The binder covers a surface of the Clostridiaceae UPF0303 protein FDN13_05185 where a helix lies beside an exposed strand edge, with the C-terminal helix off to one side. Nonpolar side chains fill the middle of this patch and charged ones line its rim. All structures and binding effects here are computed, not measured.

Target sequence: MEKLEIKLNEIEKQEKELQFDYFSSDSALKIGLIIIEKAKILSKPIAIDITKNSNKLFYYSFDGASPDNYEWIKRKNNVVNRFFRSSLYIGTKLKLINKTIEEKYLISSKEYAPFGGAFPIIIKNTGVVGTITVSGLSQEEDHNLVVESIKEYLKLLQNNKE

Starting binder, a 63-residue minibinder: RDIIERLFEDDDFERYFEIFEEVFDDSSNPNPKIYFYDDDGRLVVFNYTELRKFREMYEELRQ

Predicted structure:
């Protein structure tokens, strides 16, 4: 219980801090490439999807990734698009209250996967406009890969301003 | 403008170029494709042809 509450607070902090001034197709390409780079270091096959306003901006699937990864992406994205929170946040919240997504929200787990790996694209002073999503690792690893890639992208933007 | 030209102008161009090379040098993936949609909604598929364009531009600038 206390560990899950700490985890929720950490994810909330990520969502507050990892926001964009703008998000273009160029942003999606650069983040997608950073995810590929980090995933190759891990030597693990994944699928990557970046979508804004229901339009795909970037997609890549490593050789060895399964067709199920694409279906996981869709269901994780549905969580973000419904709740405007990362899929790990919703999954952790459900775990804390010991309820399934069906029991708490009366929606189908066939369409909503409250498991880590989808993170909202948040534009400062606008809100959530899309998702950055990974599937193919554990839910914690999927989430962390996305978060660390966004952090690195934002750091690169900051360094280039200097 | 062409996405390749925009990437070339980025201060981190060499890093992005190296990532592309690693994707297309991976023998375990015989036909790698990166799907990208530009701001006009046009699909651009990066494959061996696009990587060759990248390499030619990079070599011309640096050499």
């Amino acid at each position: 219980m206390e560990k899950l509450e700490i985890k929720l607070n950490e994810i909330e902090k990520q969502e507050k801090e990892l926001q964009f001034d703008y998000f273009s197709s160029d942003s999606a390409l650069k983040i997608g490439l950073i995810i590929i780079e980090k995933a190759k270091i891990l030597s693990k096959p994944i699928a990557i999807d970046i979508t804004k306003n229901s339009n795909k901006l970037f997609y890549y699937s490593f050789d060895g990734a399964s067709p199920d990864n694409y279906e996981w992406i869709k269901r994780k994205n549905n969580v973000v698009n419904r709740f405007f929170r990362s899929s790990l946040y919703i999954g952790t919240k459900l775990k804390l209250i010991n309820k399934t997504i069906e029991e708490k929200y009366l929606i189908s787990s066939k369409e909503y996967a409250p498991f880590g790996g989808a993170f909202p694209i948040i534009i400062k002073n606008t809100g959530v406009v899309g998702t950055i999503t990974v599937s193919g690792l554990s839910q914690e690893e999927d989430h962390n890969l996305v978060v660390e890639s966004i952090k690195e992208y934002l750091k690169l933007l900051q360094n280039n301003k200097e | 403008r062409d996405i390749i030209e925009r990437l070339f102008e980025d201060d981190d161009f060499e890093r992005y170029f190296e990532i592309f090379e690693e994707v297309f040098d991976d023998s375990s993936n015989p036909n790698p494709k990166i799907y990208f949609y530009d701001d006009d909604g046009r699909l651009v598929v990066f494959n061996y042809t696009e990587l060759r364009k990248f390499r030619e531009m990079y070599e011309e600038l640096r050499q």

Each variant is built on the baseline, the best design so far, and compared with it.

The first variant combines N29→G, F36→M and D39→Y. Binder loop residue N29 hydrogen-bonds to target Y60 and touches D63, strand residue F36 rests on target S25 and L29, and loop residue D39 hydrogen-bonds to target S25. Computed for the three together: much weaker binding. The model cannot place this variant reliably, and no single swap can be blamed. The starting design remains the baseline.

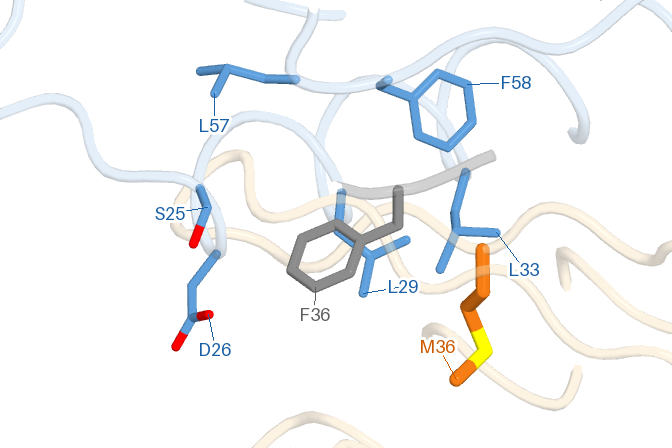
F36→M, overlaid on the starting pose near target S25, L29, L57 and F58, with the old side chain gray, the new one orange and target residues blue. Dashes in these pictures mark polar contacts in a single prediction; only those that persist from model to model count as bonds in the text.

D11→Y changes a binder loop residue that leans on target N160. With this swap, the predicted affinity falls. No dependable pose emerges, so contacts cannot explain the loss, though a bulky ring may suit this loop less than a small acid does. D11 stays.

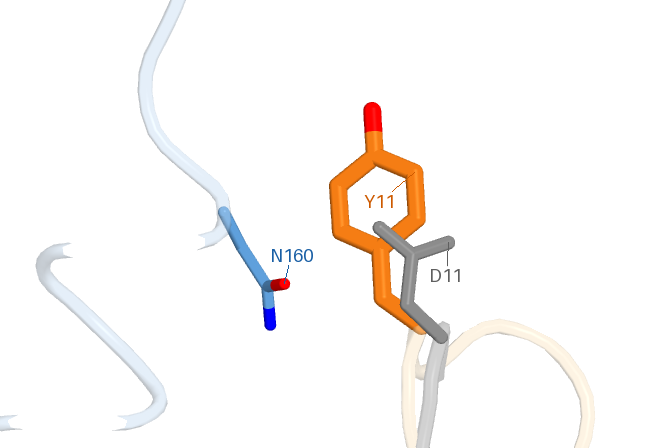
D11→Y beside target N160.

Y37→W sits on the binder's first strand, where tyrosine packs against target K56 and L57 and makes a backbone hydrogen bond with L57. The prediction: a far better binder. Tryptophan keeps those contacts and also reaches target F58 and Y59, while binder D39 settles against target S25. The larger ring probably buries more of the strand's surface without disturbing the backbone pairing. W37 enters the baseline.

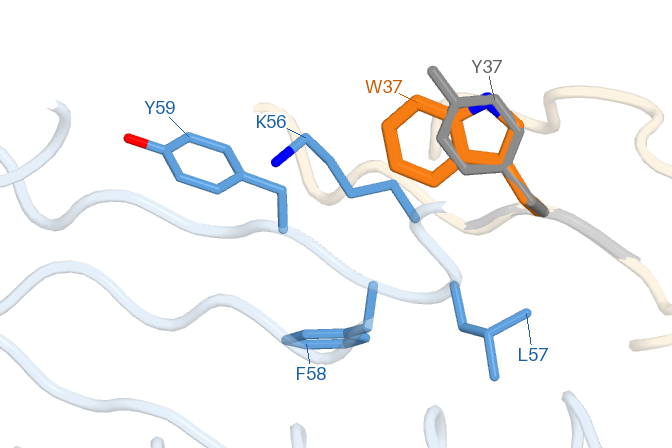
Y37→W with target K56, L57, F58 and Y59.

L7→A shortens a side chain in the binder's first helix that lies on target L29 and K30. From what the model says, it likely diminishes binding sharply. Alanine only grazes target D26, L29 and K30. Binder Y16 picks up target I34, but binder I3, D10 and D11 lose their packing on the target. Leucine seems both to fill this spot and to hold its neighbors in place, and it is kept.

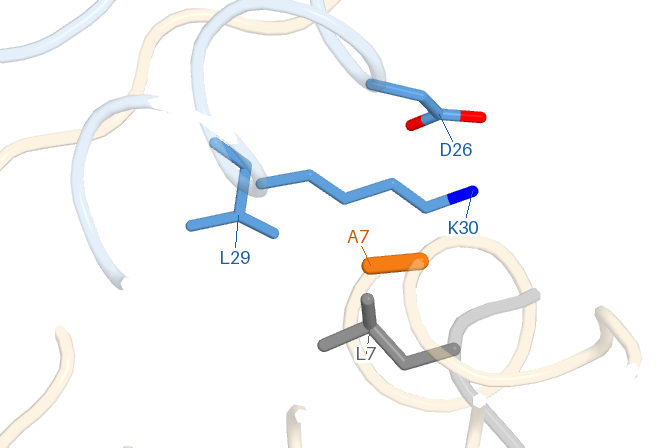
L7→A with target D26, L29 and K30.

I19→A is in the binder's second helix, where isoleucine spans target L33, I36 and E37. Introduced into the binder, it gives a predicted affinity that is badly compromised. Alanine reaches only L33. The salt bridge to target K40 passes from binder D26 to E22, and like charges draw together: binder R15 with target K38, and binder E18 with target E37. Losing nonpolar bulk probably lets the helix shift unfavorably. I19 stays.

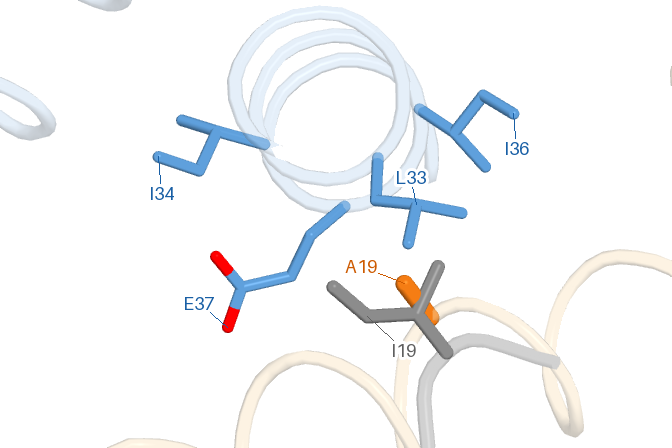
I19→A with target L33, I34, I36 and E37.

F36→I, alone, replaces the binder strand's ring that rests on target S25 and L29. When introduced, it is predicted to improve binding. Isoleucine holds on to L29 and trades S25 for target F58. Binder I3 gains target S25 and D26, while binder R6 stops packing on D26 and binder F46 leaves L29. A compact, β-branched side chain suits a strand and may fit better between the target's helix and sheet. The baseline now carries I36 and W37.

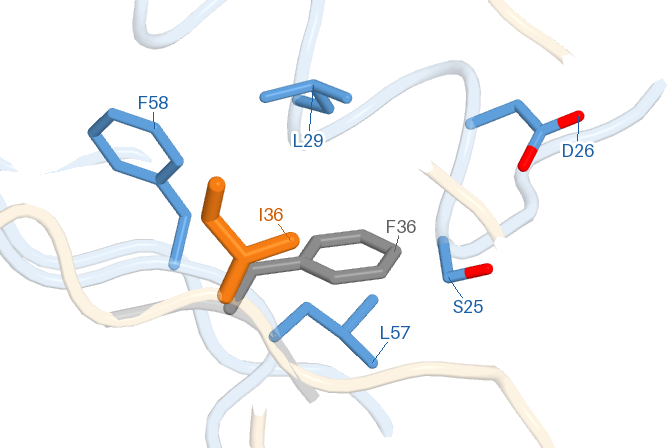
F36→I with target S25, D26, L29, L57 and F58.

D39→S changes the binder loop residue that packs on target S25 and hydrogen-bonds to it through both side chain and backbone. Computed for this swap: essentially unaltered binding. Serine retains only the bond from its backbone, which suggests that the aspartate's other contacts add little, perhaps because water serves equally well. The baseline keeps D39.

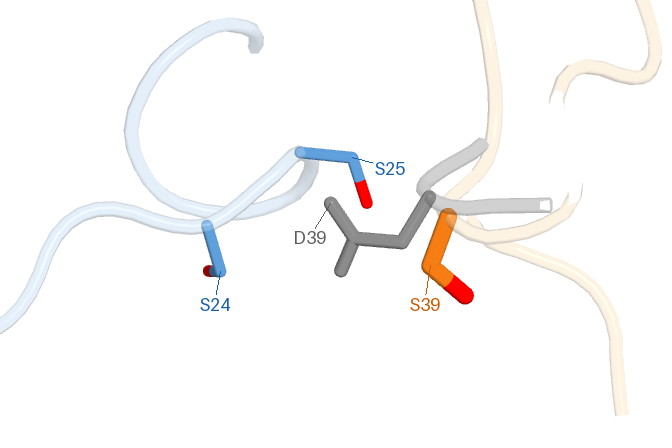
D39→S with target S24 and S25.

W37→F puts a smaller ring where the binder's tryptophan covers target K56 through Y59. With phenylalanine, the modelled affinity falls steeply. The backbone bond to L57 and the packing on K56 and L57 survive, but F58 and Y59 are out of reach, as they are for tyrosine. Tryptophan's breadth therefore seems to matter more than aromatic character alone. W37 stays.

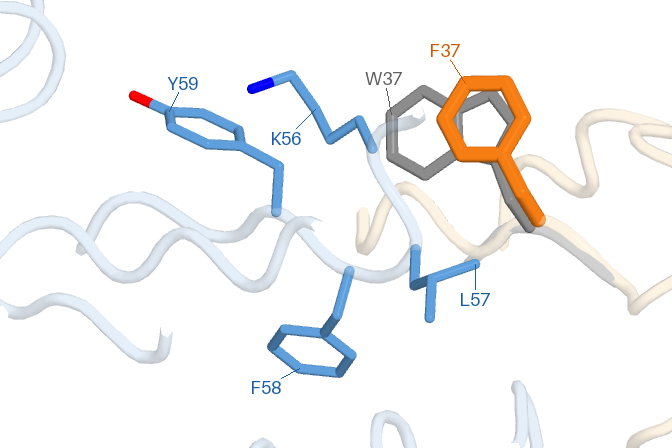
W37→F with target K56, L57, F58 and Y59.

I36→H replaces the binder's isoleucine that touches target L29 and F58. The prediction: a worse binder. Histidine packs on target S25 and L29 and hydrogen-bonds to the L57 backbone, but misses F58. Among shifts nearby, binder I3 loses target S25 and binder V23 loses target I36. The new bond probably does not repay burying a polar ring in a greasy site. Isoleucine is kept.

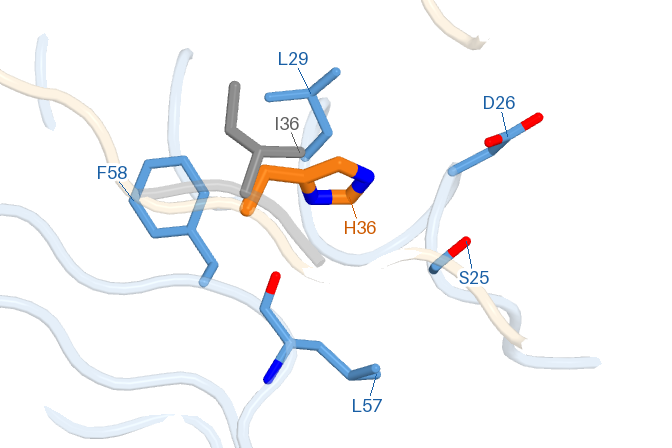
I36→H with target S25, D26, L29, L57 and F58.

R6→K alters a residue in the binder's first helix that forms a salt bridge with target D26. From what the model says, it likely has little effect on binding. Lysine finds no lasting partner, and binder I3 slips off target D26. This salt bridge appears to be worth little, as is common for ion pairs exposed to water. R6 remains.

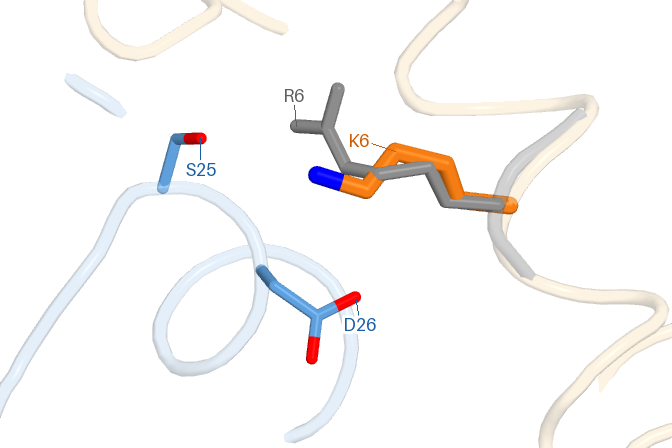
R6→K with target S25 and D26.

D38→R reverses the charge of a binder strand residue that hydrogen-bonds to target S25. Introduced into the binder, it gives a computed affinity that is reduced. Arginine forms a salt bridge with target D26, and binder R6 packs there again, but the S25 bond goes and binder I3 loses target S25, D26 and L29. The new ion pair seems to cost more in packing than it returns. D38 stays.

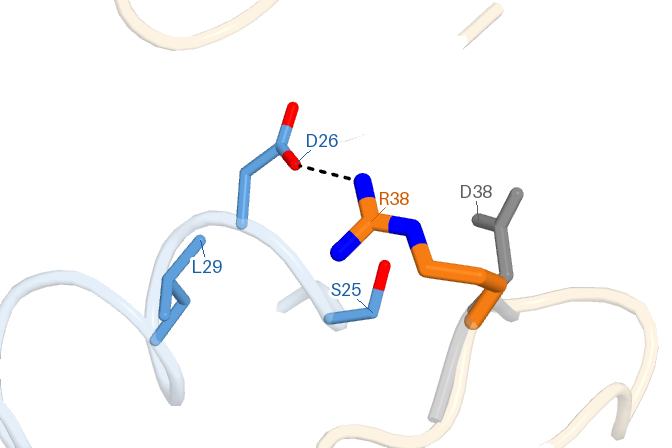
D38→R with target S25, D26 and L29.

Y35→V changes a binder strand residue that pairs with target Y59 through the backbone and also lies against it. When introduced, it is expected to impair binding severely. Valine preserves the backbone hydrogen bond but loses the packing. Although valine favors strands, pairing alone appears insufficient without a side chain covering Y59. Y35 is kept.

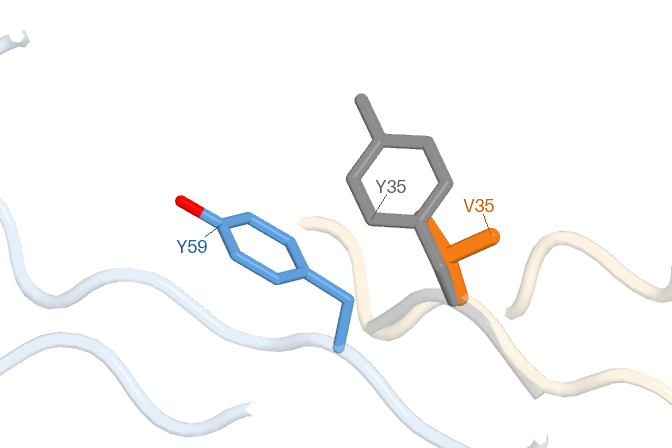
Y35→V with target Y59.

D12→E, F17→L and E22→M come together. Binder loop residue D12 touches target L156 and hydrogen-bonds to N160. In the binder's second helix, F17 has no persistent target contact, and E22 packs on target K40 and bonds to it through the backbone. Computed for the trio: tighter binding. E12 keeps L156, both it and binder D11 let go of N160, and L17 stays clear of the target. M22 lies across target E37 and K40, without the hydrogen bond. Methionine may cover their aliphatic stems while removing an acid near E37, but no variant separates the swaps. All three join the baseline.

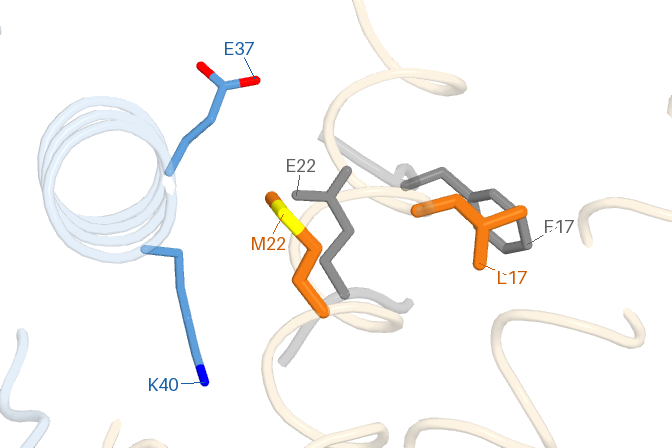
E22→M and F17→L, with target E37 and K40.

F20→N puts a small amide in the binder's second helix, where phenylalanine presses on target L33. With this swap, the predicted affinity plummets. The model settles on no trustworthy arrangement, so there are no new contacts to read. Removing the ring plausibly leaves a hole in the nonpolar center and may also unsettle the binder's fold. F20 stays.

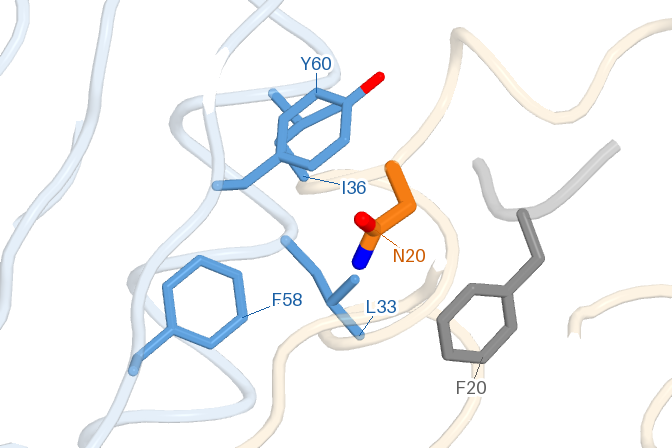
F20→N, overlaid on the baseline pose near target L33, I36, F58 and Y60.

R15→F replaces the arginine in the binder's second helix that forms salt bridges with target E37 and E152. The prediction: a poorer binder. Phenylalanine packs on target I34 and L156 instead, which apparently does not make up for leaving both acids without this positive partner. R15 is kept.

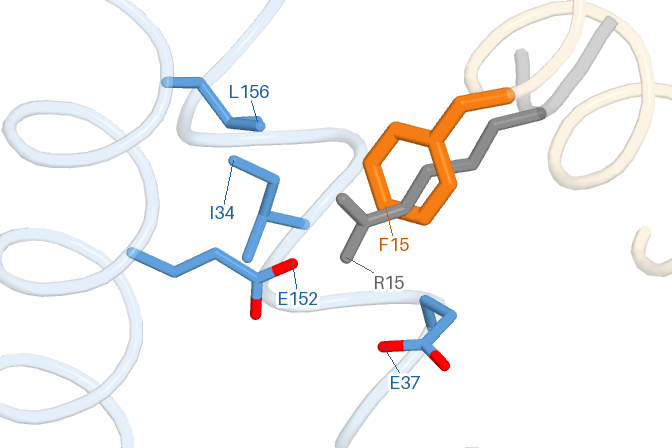
R15→F with target I34, E37, E152 and L156.

L7→F enlarges the binder's leucine that lies on target L29 and K30. From what the model says, it likely diminishes binding greatly. Phenylalanine touches the same residues, while binder D39 loses its backbone bond to target S25. The contacts explain little of so large a drop. Given the alanine result, the site probably needs leucine's size and shape. L7 stays.

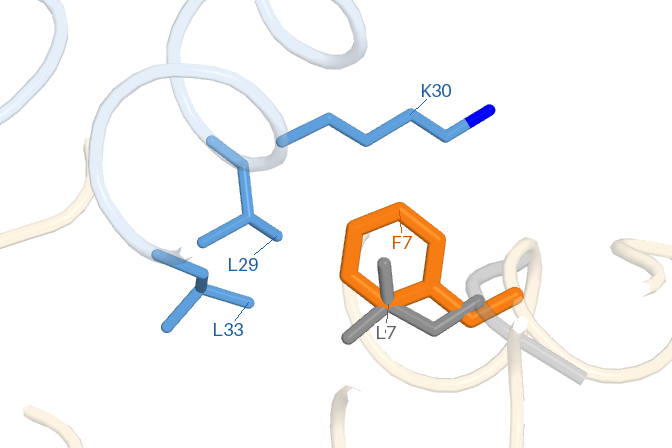
L7→F with target L29, K30 and L33.

The best design overall carries D12→E, F17→L, E22→M, F36→I and Y37→W. It has a confidently modelled interface and is predicted to bind far better than the start.

Final binder: RDIIERLFEDDEFERYLEIFEMVFDDSSNPNPKIYIWDDDGRLVVFNYTELRKFREMYEELRQ

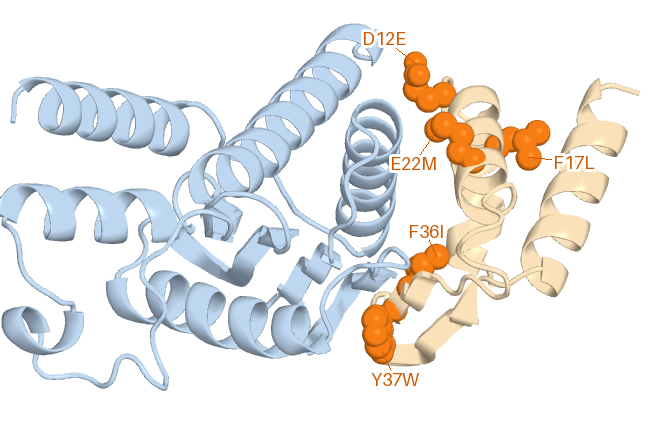
The final complex, target pale blue and binder pale orange, with side chains that differ from the start as orange spheres.

For this target, the predictions favor a binder strand paired with the backbone of target L57 and Y59 and covering that edge with large aromatics: tyrosine at binder position 35 and tryptophan at 37. Between them, position 36 does best with a branched nonpolar side chain reaching target L29 and F58. Along the target helix, they favor binder L7 on L29 and K30, binder I19 across L33, I36 and E37, and binder F20 on L33.

At the rim, they favor a positive residue at binder position 15, facing target E37 and E152, and aspartate over arginine at 38. Binder positions 6 and 39 tolerate the conservative swaps tried, while E12, L17 and M22 are supported only as a set. The changes to avoid are shrinking the main nonpolar side chains, putting polar ones at 20 or 36, placing rings at 7, 11 or 15, and giving up close packing for a new salt bridge or hydrogen bond.